Interviewer: A lone cysteine lies at this site, just ahead of a loop rich in glycine and serine. The target is PTS sugar transporter subunit IIB from an unclassified Ligilactobacillus: MIKVLAACGSGMGSSMMIRLKIQKILKDMGVDAQVESTSVAEAKSIGKQYDIVVVSEQLTNQFGEMPNTHLVGLKNLMDDAEIKDKITPLIAK

The starting minibinder, our first template, is: SYFYGLGVEYEVIEAPEGIVIFLKFIYDGRLYNLGIEIRRSEAETLPAEILWMENGVEHDVTIEVLKSMSVEEIIDKALRRFVREINQ

Predicted complex (target, then binder):
């Protein structure tokens, strides 16, 4: 089971919207995943407990090193194709 | 209506906390992805949060919808607000 944490710095970051979008994409790919969403501030603290952390690309520089976690920056958090393109290589062997 | 004029592709996702409608369409030669989030409520008039990204910036506006509105009516109202925001 892959653990994913989504975070953003605005109204989207509180929302079920980004969580549901990522959850749908991973489900359609047949991936067993637990997707959670939180604030960017909390994600900086707990993100290392996840396999993947997804944030707006502008915010990636606020994260420290997380050697066991893939930090993914998105130009468009609403873009299915970008999300799929950037996450797929991380879950493929 | 904007729903039919733009050839919107949409998907509705239901969750215990509410619904989200994801839209994909082309406006003025650019591809847009919108989200409409409506949290579960007992109220007759509900806030619907409209979210999209443009040039790396998150845009977040709220409209009012009625519980009696169809998905297509909600989308049309959201797109009218989107067009107004884009043309400012």
């Amino acid at each position: 089971m892959i653990k994913v944490l989504a975070a953003c710095g605005s109204g989207m970051g509180s929302s079920m919207m980004i969580r549901l979008k990522i959850q749908k994409i991973l489900k359609d790919m047949g991936v067993d995943a637990q997707v959670e969403s939180t604030s960017v501030a909390e994600a900086k603290s707990i993100g290392k407990q996840y396999d993947i952390v997804v944030v707006s690309e502008q915010l990636t520089n606020q994260f420290g090193e997380m050697p066991n976690t893939h930090l993914v920056g998105l130009k468009n958090l609403m873009d299915d194709a970008e999300i799929k393109d950037k996450i797929t290589p991380l879950i493929a062997k | 209506s904007y729903f039919y004029g733009l050839g919107v592709e949409y998907e509705v996702i239901e969750a215990p906390e509410g619904i989200v409608i994801f839209l994909k369409f082309i406006y003025d030669g650019r591809l847009y992805n919108l989200g409409i989030e409506i949290r579960r409520s007992e109220a007759e008039t509900l806030p619907a949060e409209i979210l999209w990204m443009e040039n790396g910036v998150e845009h977040d506006v709220t409209i009012e919808v009625l519980k009696s509105m169809s998905v297509e009516e909600i989308i049309d109202k959201a797109l009218r607000r989107f067009v107004r925001e884009i043309n400012q």

Designer: Every structure and binding effect here is a prediction and may be mistaken.

Interviewer: The first candidate is p.Ala15Val, in the binder's first strand, where alanine rests on target Leu20. Which binds more strongly?

Designer: The template, by prediction. Valine keeps that contact, and hydrogen bonds appear elsewhere, but binder Glu17 leaves target Met16. The extra bulk may shift the fit.

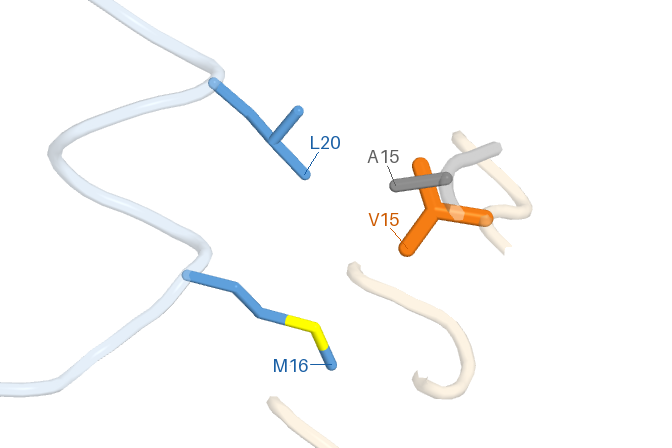
p.Ala15Val near target Met16 and Leu20, with the old side chain gray, the new one orange and target residues blue. Here and below, any dashes link polar atoms that lie close in one sampled model; some don't hold up in repeat predictions, and the text doesn't count them.

Interviewer: Are p.Asn33Leu and p.Asp76Glu together an improvement? Asn33, in strand three, touches target Met78; helical Asp76 has no lasting target contact.

Designer: Yes, a predicted improvement, and both enter the template. Leu33 reaches target Met78 and Asp79, while Glu76 stays clear. Leucine plausibly suits the greasy methionine better, though neither change is tried alone.

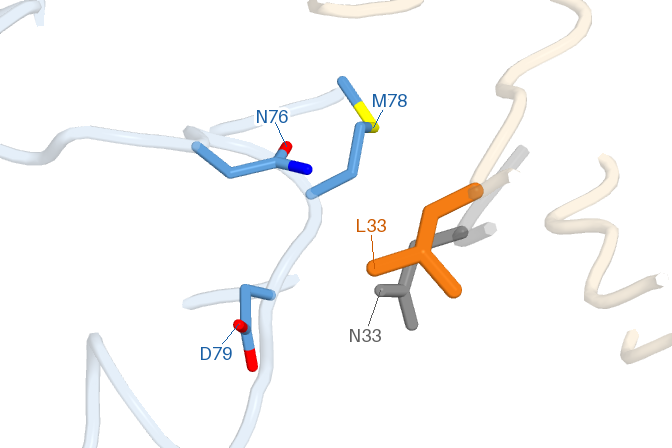
p.Asn33Leu near target Asn76, Met78 and Asp79.

Interviewer: Do p.Glu17Trp and p.Ile36Val give better affinity? Glu17, in a loop, touches target Met16 and forms a salt bridge with Arg19; Ile36 grazes target Met17.

Designer: No, far poorer predicted affinity. Tryptophan lies against target Met16 and Leu20, and Val36 still only grazes. Losing the salt bridge and some nearby packing may be responsible.

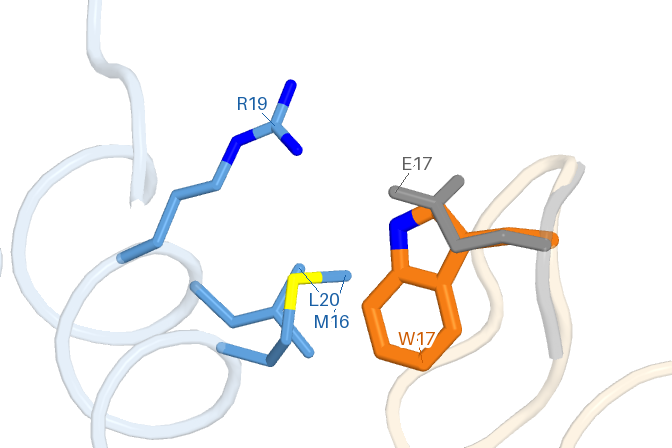
p.Glu17Trp near target Met16, Arg19 and Leu20.

Interviewer: Would p.Val57Glu mature affinity? This fifth-strand valine hardly reaches target Gln58.

Designer: No, computed affinity stays flat, so valine remains. Glutamate is equally peripheral, which probably makes its charge harmless.

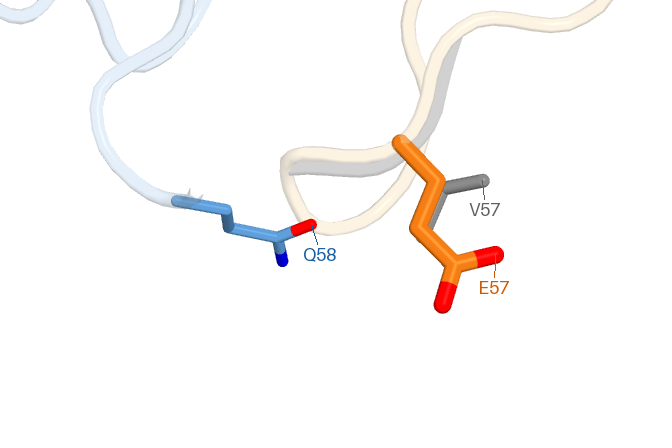
p.Val57Glu near target Gln58.

Interviewer: Which way does p.Ile38Val shift affinity? Ile38, in strand three, brushes target Met16.

Designer: Neither way, by prediction, and isoleucine stays. Valine brushes it too, so the missing carbon apparently contributes little.

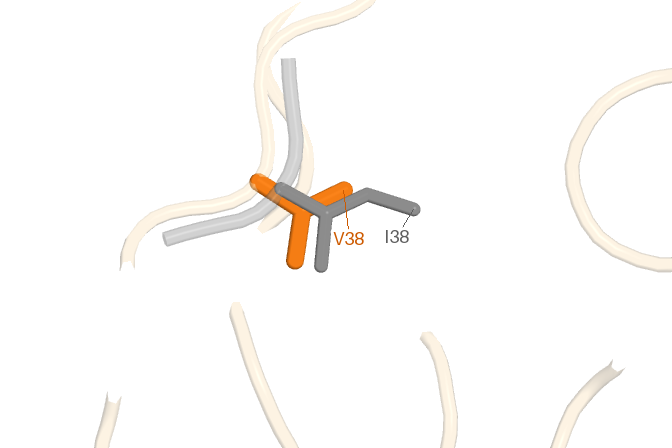
p.Ile38Val, with no target residue close enough to draw.

Interviewer: Rank p.Tyr10Phe against the template. This first-strand tyrosine makes no consistent target contact.

Designer: They look equivalent in the model, and tyrosine stays. Phenylalanine makes none either; the hydroxyl seems dispensable.

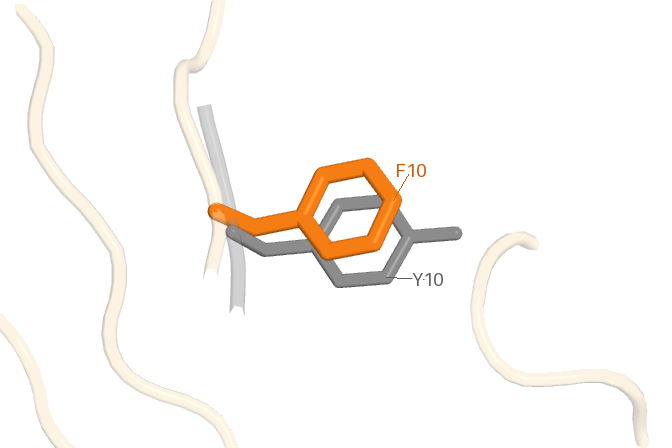
p.Tyr10Phe, with no target residue close enough to draw.

Interviewer: Is p.Val20Ala an improvement? Val20, in strand two, sits against Met16, Met17 and Leu20 on a target helix.

Designer: Yes, a predicted improvement, which becomes the template. Alanine touches only target Met17. Despite the lost contacts, a smaller side chain may let the helix settle against the binder's sheet.

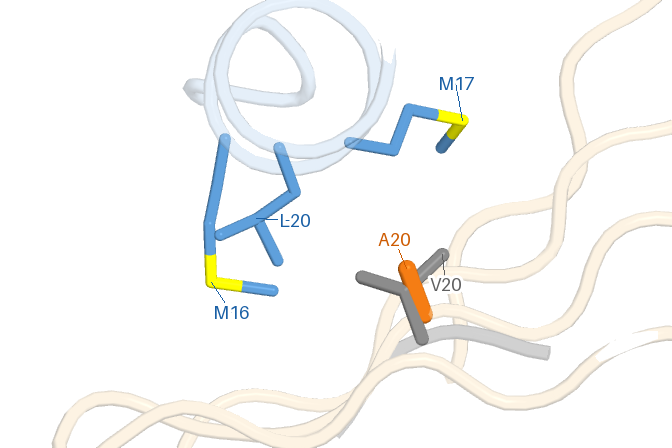
p.Val20Ala near target Met16, Met17 and Leu20.

Interviewer: Does p.Glu49Pro give better affinity? Glu49, in strand four, leans on target Met12.

Designer: Yes, better predicted affinity, and proline joins the template. It touches the same residue, so contacts don't explain the gain. Perhaps a rigid, uncharged ring suits that methionine.

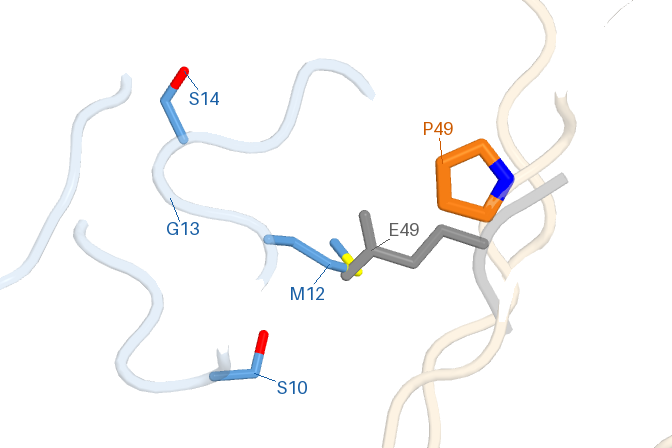
p.Glu49Pro near target Ser10, Met12, Gly13 and Ser14.

Interviewer: Would p.Glu17Val with p.Leu33Phe mature affinity? Glu17 touches target Met16 and pairs with Arg19; Leu33 meets target Met78 and Asp79.

Designer: No, predicted affinity erodes sharply. Val17 keeps only target Met16, while Phe33 adds target Asn76. The missing salt bridge is again a suspect, but the ring could also crowd its neighbors.

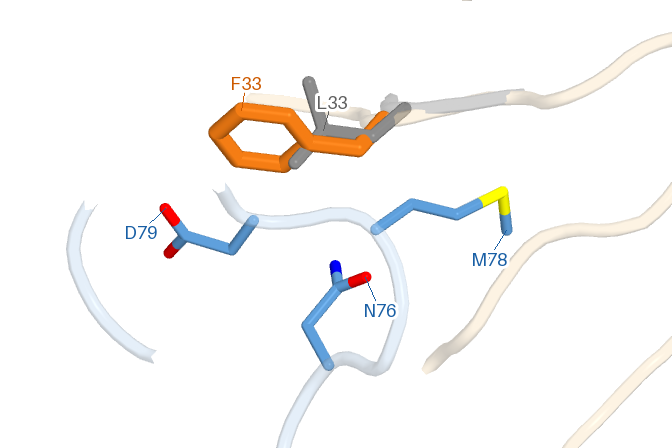
p.Leu33Phe near target Asn76, Met78 and Asp79.

Interviewer: Which way does p.Ala20Tyr move affinity? Alanine contacts target Met17.

Designer: Steeply downward, by prediction. The model cannot place this candidate with confidence, so its contacts are unknown. With alanine outranking both valine and tyrosine, space here seems tight.

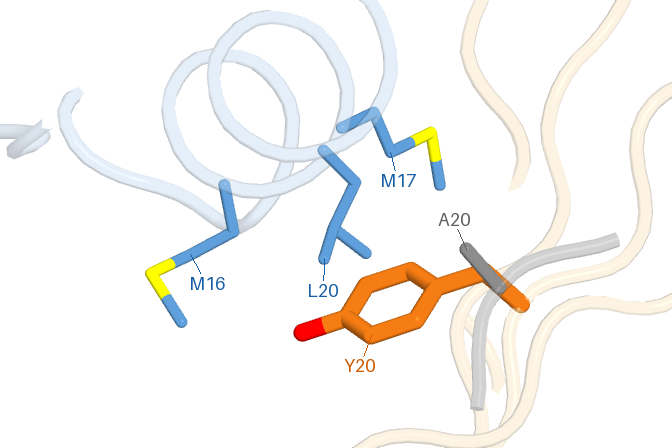
p.Ala20Tyr near target Met16, Met17 and Leu20.

Interviewer: Rank p.Glu37Arg against the template. Glu37, in strand three, nestles against target Met16 and Met17 and hydrogen-bonds to their backbone.

Designer: The template is predicted to bind far more strongly. Arginine keeps the packing but loses those bonds, and binder Glu58 loses its backbone bonds too. Exposed amides at a helix's start welcome a carboxylate, which probably explains the cost of reversing the charge.

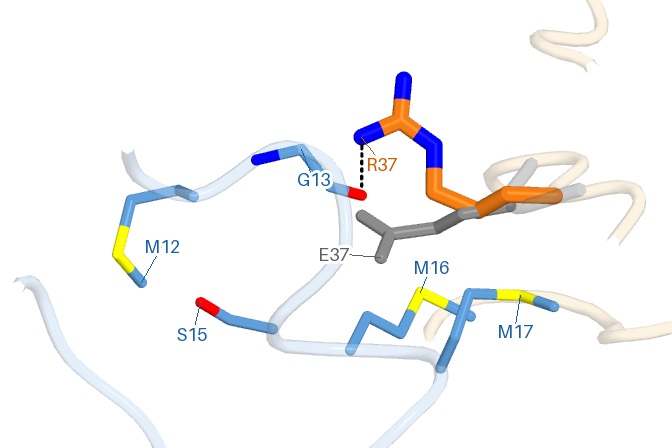
p.Glu37Arg near target Met12, Ser15, Met16 and Met17.

Interviewer: Are p.Met53Leu and p.Asn55Tyr an improvement? Met53, in strand four, lies on target Asn76 and Leu77; Asn55, in the following loop, makes a backbone hydrogen bond with target Gln58.

Designer: No, a predicted step backward. Leu53 retains only target Asn76, Tyr55 has no stable contact, and binder Glu58 loses packing. Either change could loosen this edge.

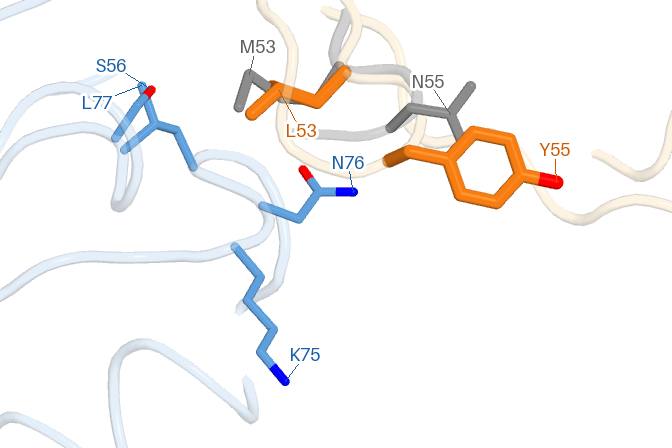
p.Met53Leu and p.Asn55Tyr near target Ser56, Lys75, Asn76 and Leu77.

Interviewer: Does p.Asp60Asn give better affinity? Asp60, in strand five, hydrogen-bonds to target Ser10 and touches both it and Met12.

Designer: No, about equal predicted affinity, so aspartate stays. Asparagine still touches target Ser10 but bonds to Ser14 instead, suggesting that a neutral polar group suffices.

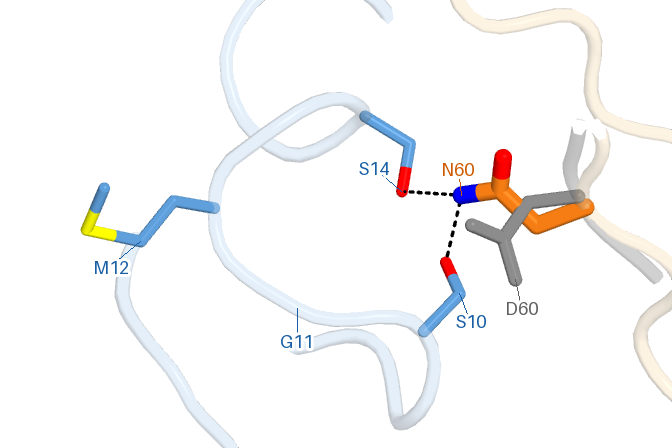
p.Asp60Asn near target Ser10, Met12 and Ser14.

Interviewer: Would p.Glu17Lys with p.Glu58Asn mature affinity? Glu17 has its target partners Met16 and Arg19. Glu58, in strand five, touches target Cys8 and Leu77, and hydrogen-bonds to Ser56 and the backbone of Gly9 and Ser10.

Designer: No, computed affinity erodes severely. Lys17 merely skims target Met16, and the shorter Asn58 hardly reaches the cysteine loop. Two likely anchors go at once, so the blame can't be divided.

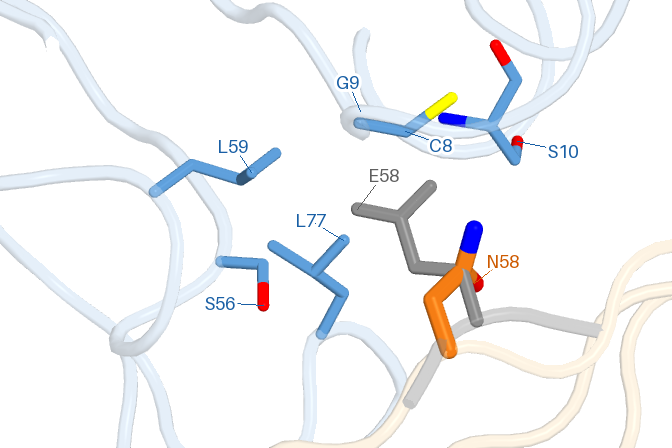
p.Glu58Asn near target Cys8, Gly9, Ser10, Ser56 and Leu77.

Interviewer: Which way do p.Ile19Leu and p.Leu33Ile shift affinity? Ile19, in strand two, grazes target Met16; Leu33 rests on target Met78 and Asp79.

Designer: Neither way, by prediction, and the template stands. Both replacements keep those contacts, presumably because size and greasiness are conserved.

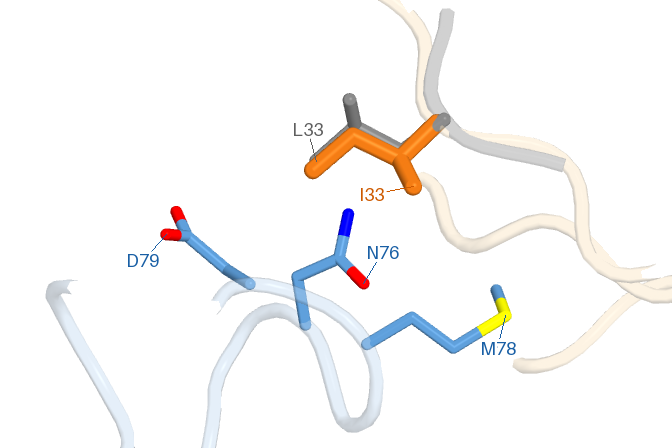
p.Leu33Ile near target Asn76, Met78 and Asp79.

Interviewer: Rank p.Leu33His, at that same contact with target Met78 and Asp79, against the template.

Designer: The template is predicted to be stronger. Histidine touches both residues, but a polar ring probably suits the methionine less well than an aliphatic chain.

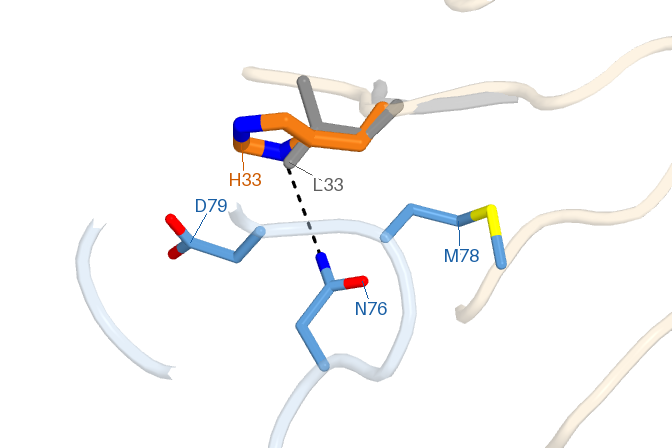
p.Leu33His near target Asn76, Met78 and Asp79.

Interviewer: Are p.Met53Gln and p.Gly56Val an improvement? Met53 covers target Asn76 and Leu77; Gly56, in a loop, skims target Gln58 and Lys75.

Designer: No, a predicted step backward. Gln53 keeps its packing and adds hydrogen bonds to target Ser56 and the Asn76 and Leu77 backbone; Val56 makes a backbone bond with target Gln58. However, binder Glu37 and Leu51 lose packing on target Met17 and Met78, respectively. The new bonds may not repay that loss or the burial of a polar group.

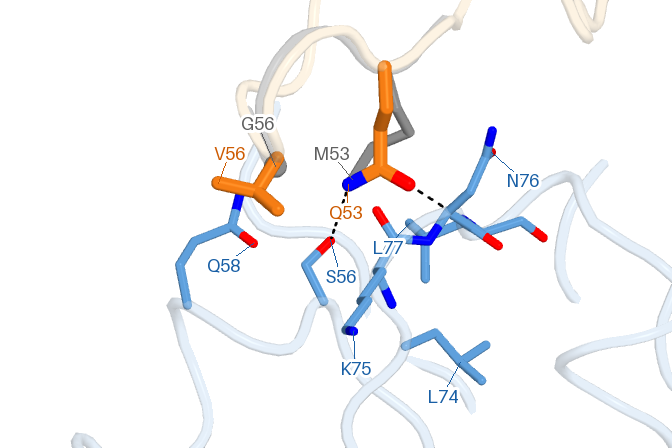
p.Met53Gln and p.Gly56Val near target Ser56, Gln58, Lys75, Asn76 and Leu77.

Interviewer: Which design comes out best overall?

Designer: The one carrying p.Val20Ala, p.Asn33Leu, p.Glu49Pro and p.Asp76Glu, predicted to bind far better than the start, with a confidently modelled interface: SYFYGLGVEYEVIEAPEGIAIFLKFIYDGRLYLLGIEIRRSEAETLPAPILWMENGVEHDVTIEVLKSMSVEEIIEKALRRFVREINQ

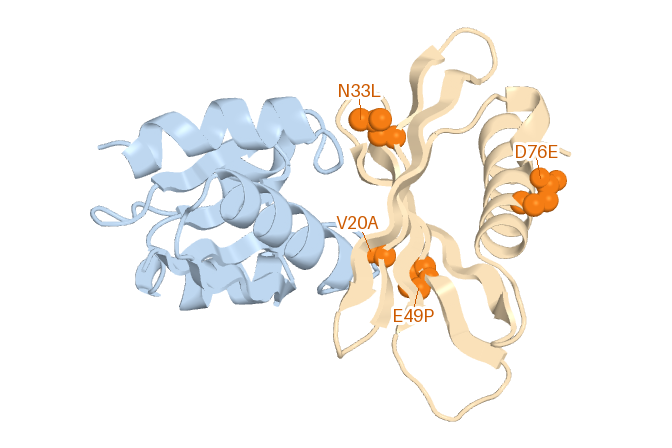
The final complex, with the target pale blue, the binder pale orange and side chains differing from the start as orange spheres.

Interviewer: What does this target want from a binder?

Designer: The predictions favor three glutamates: Glu37 at the backbone of target Met16 and Met17, Glu58 in the target's cysteine loop, and Glu17 beside target Arg19. Only Glu37 is changed in isolation, so its case is clearest. Binder Glu11 adds a modelled salt bridge with target Lys24.

Around them, the predictions favor a compact hydrophobic face against the target's methionines: alanine at binder position 20, leucine or isoleucine at 33, and proline at 49, alongside Phe22, Leu51 and Met53. Position 15 does best small, and 60 accepts aspartate or asparagine. They argue against bulk at 15 and 20, histidine at 33, giving up the three glutamates, and trading hydrophobic packing for extra hydrogen bonds.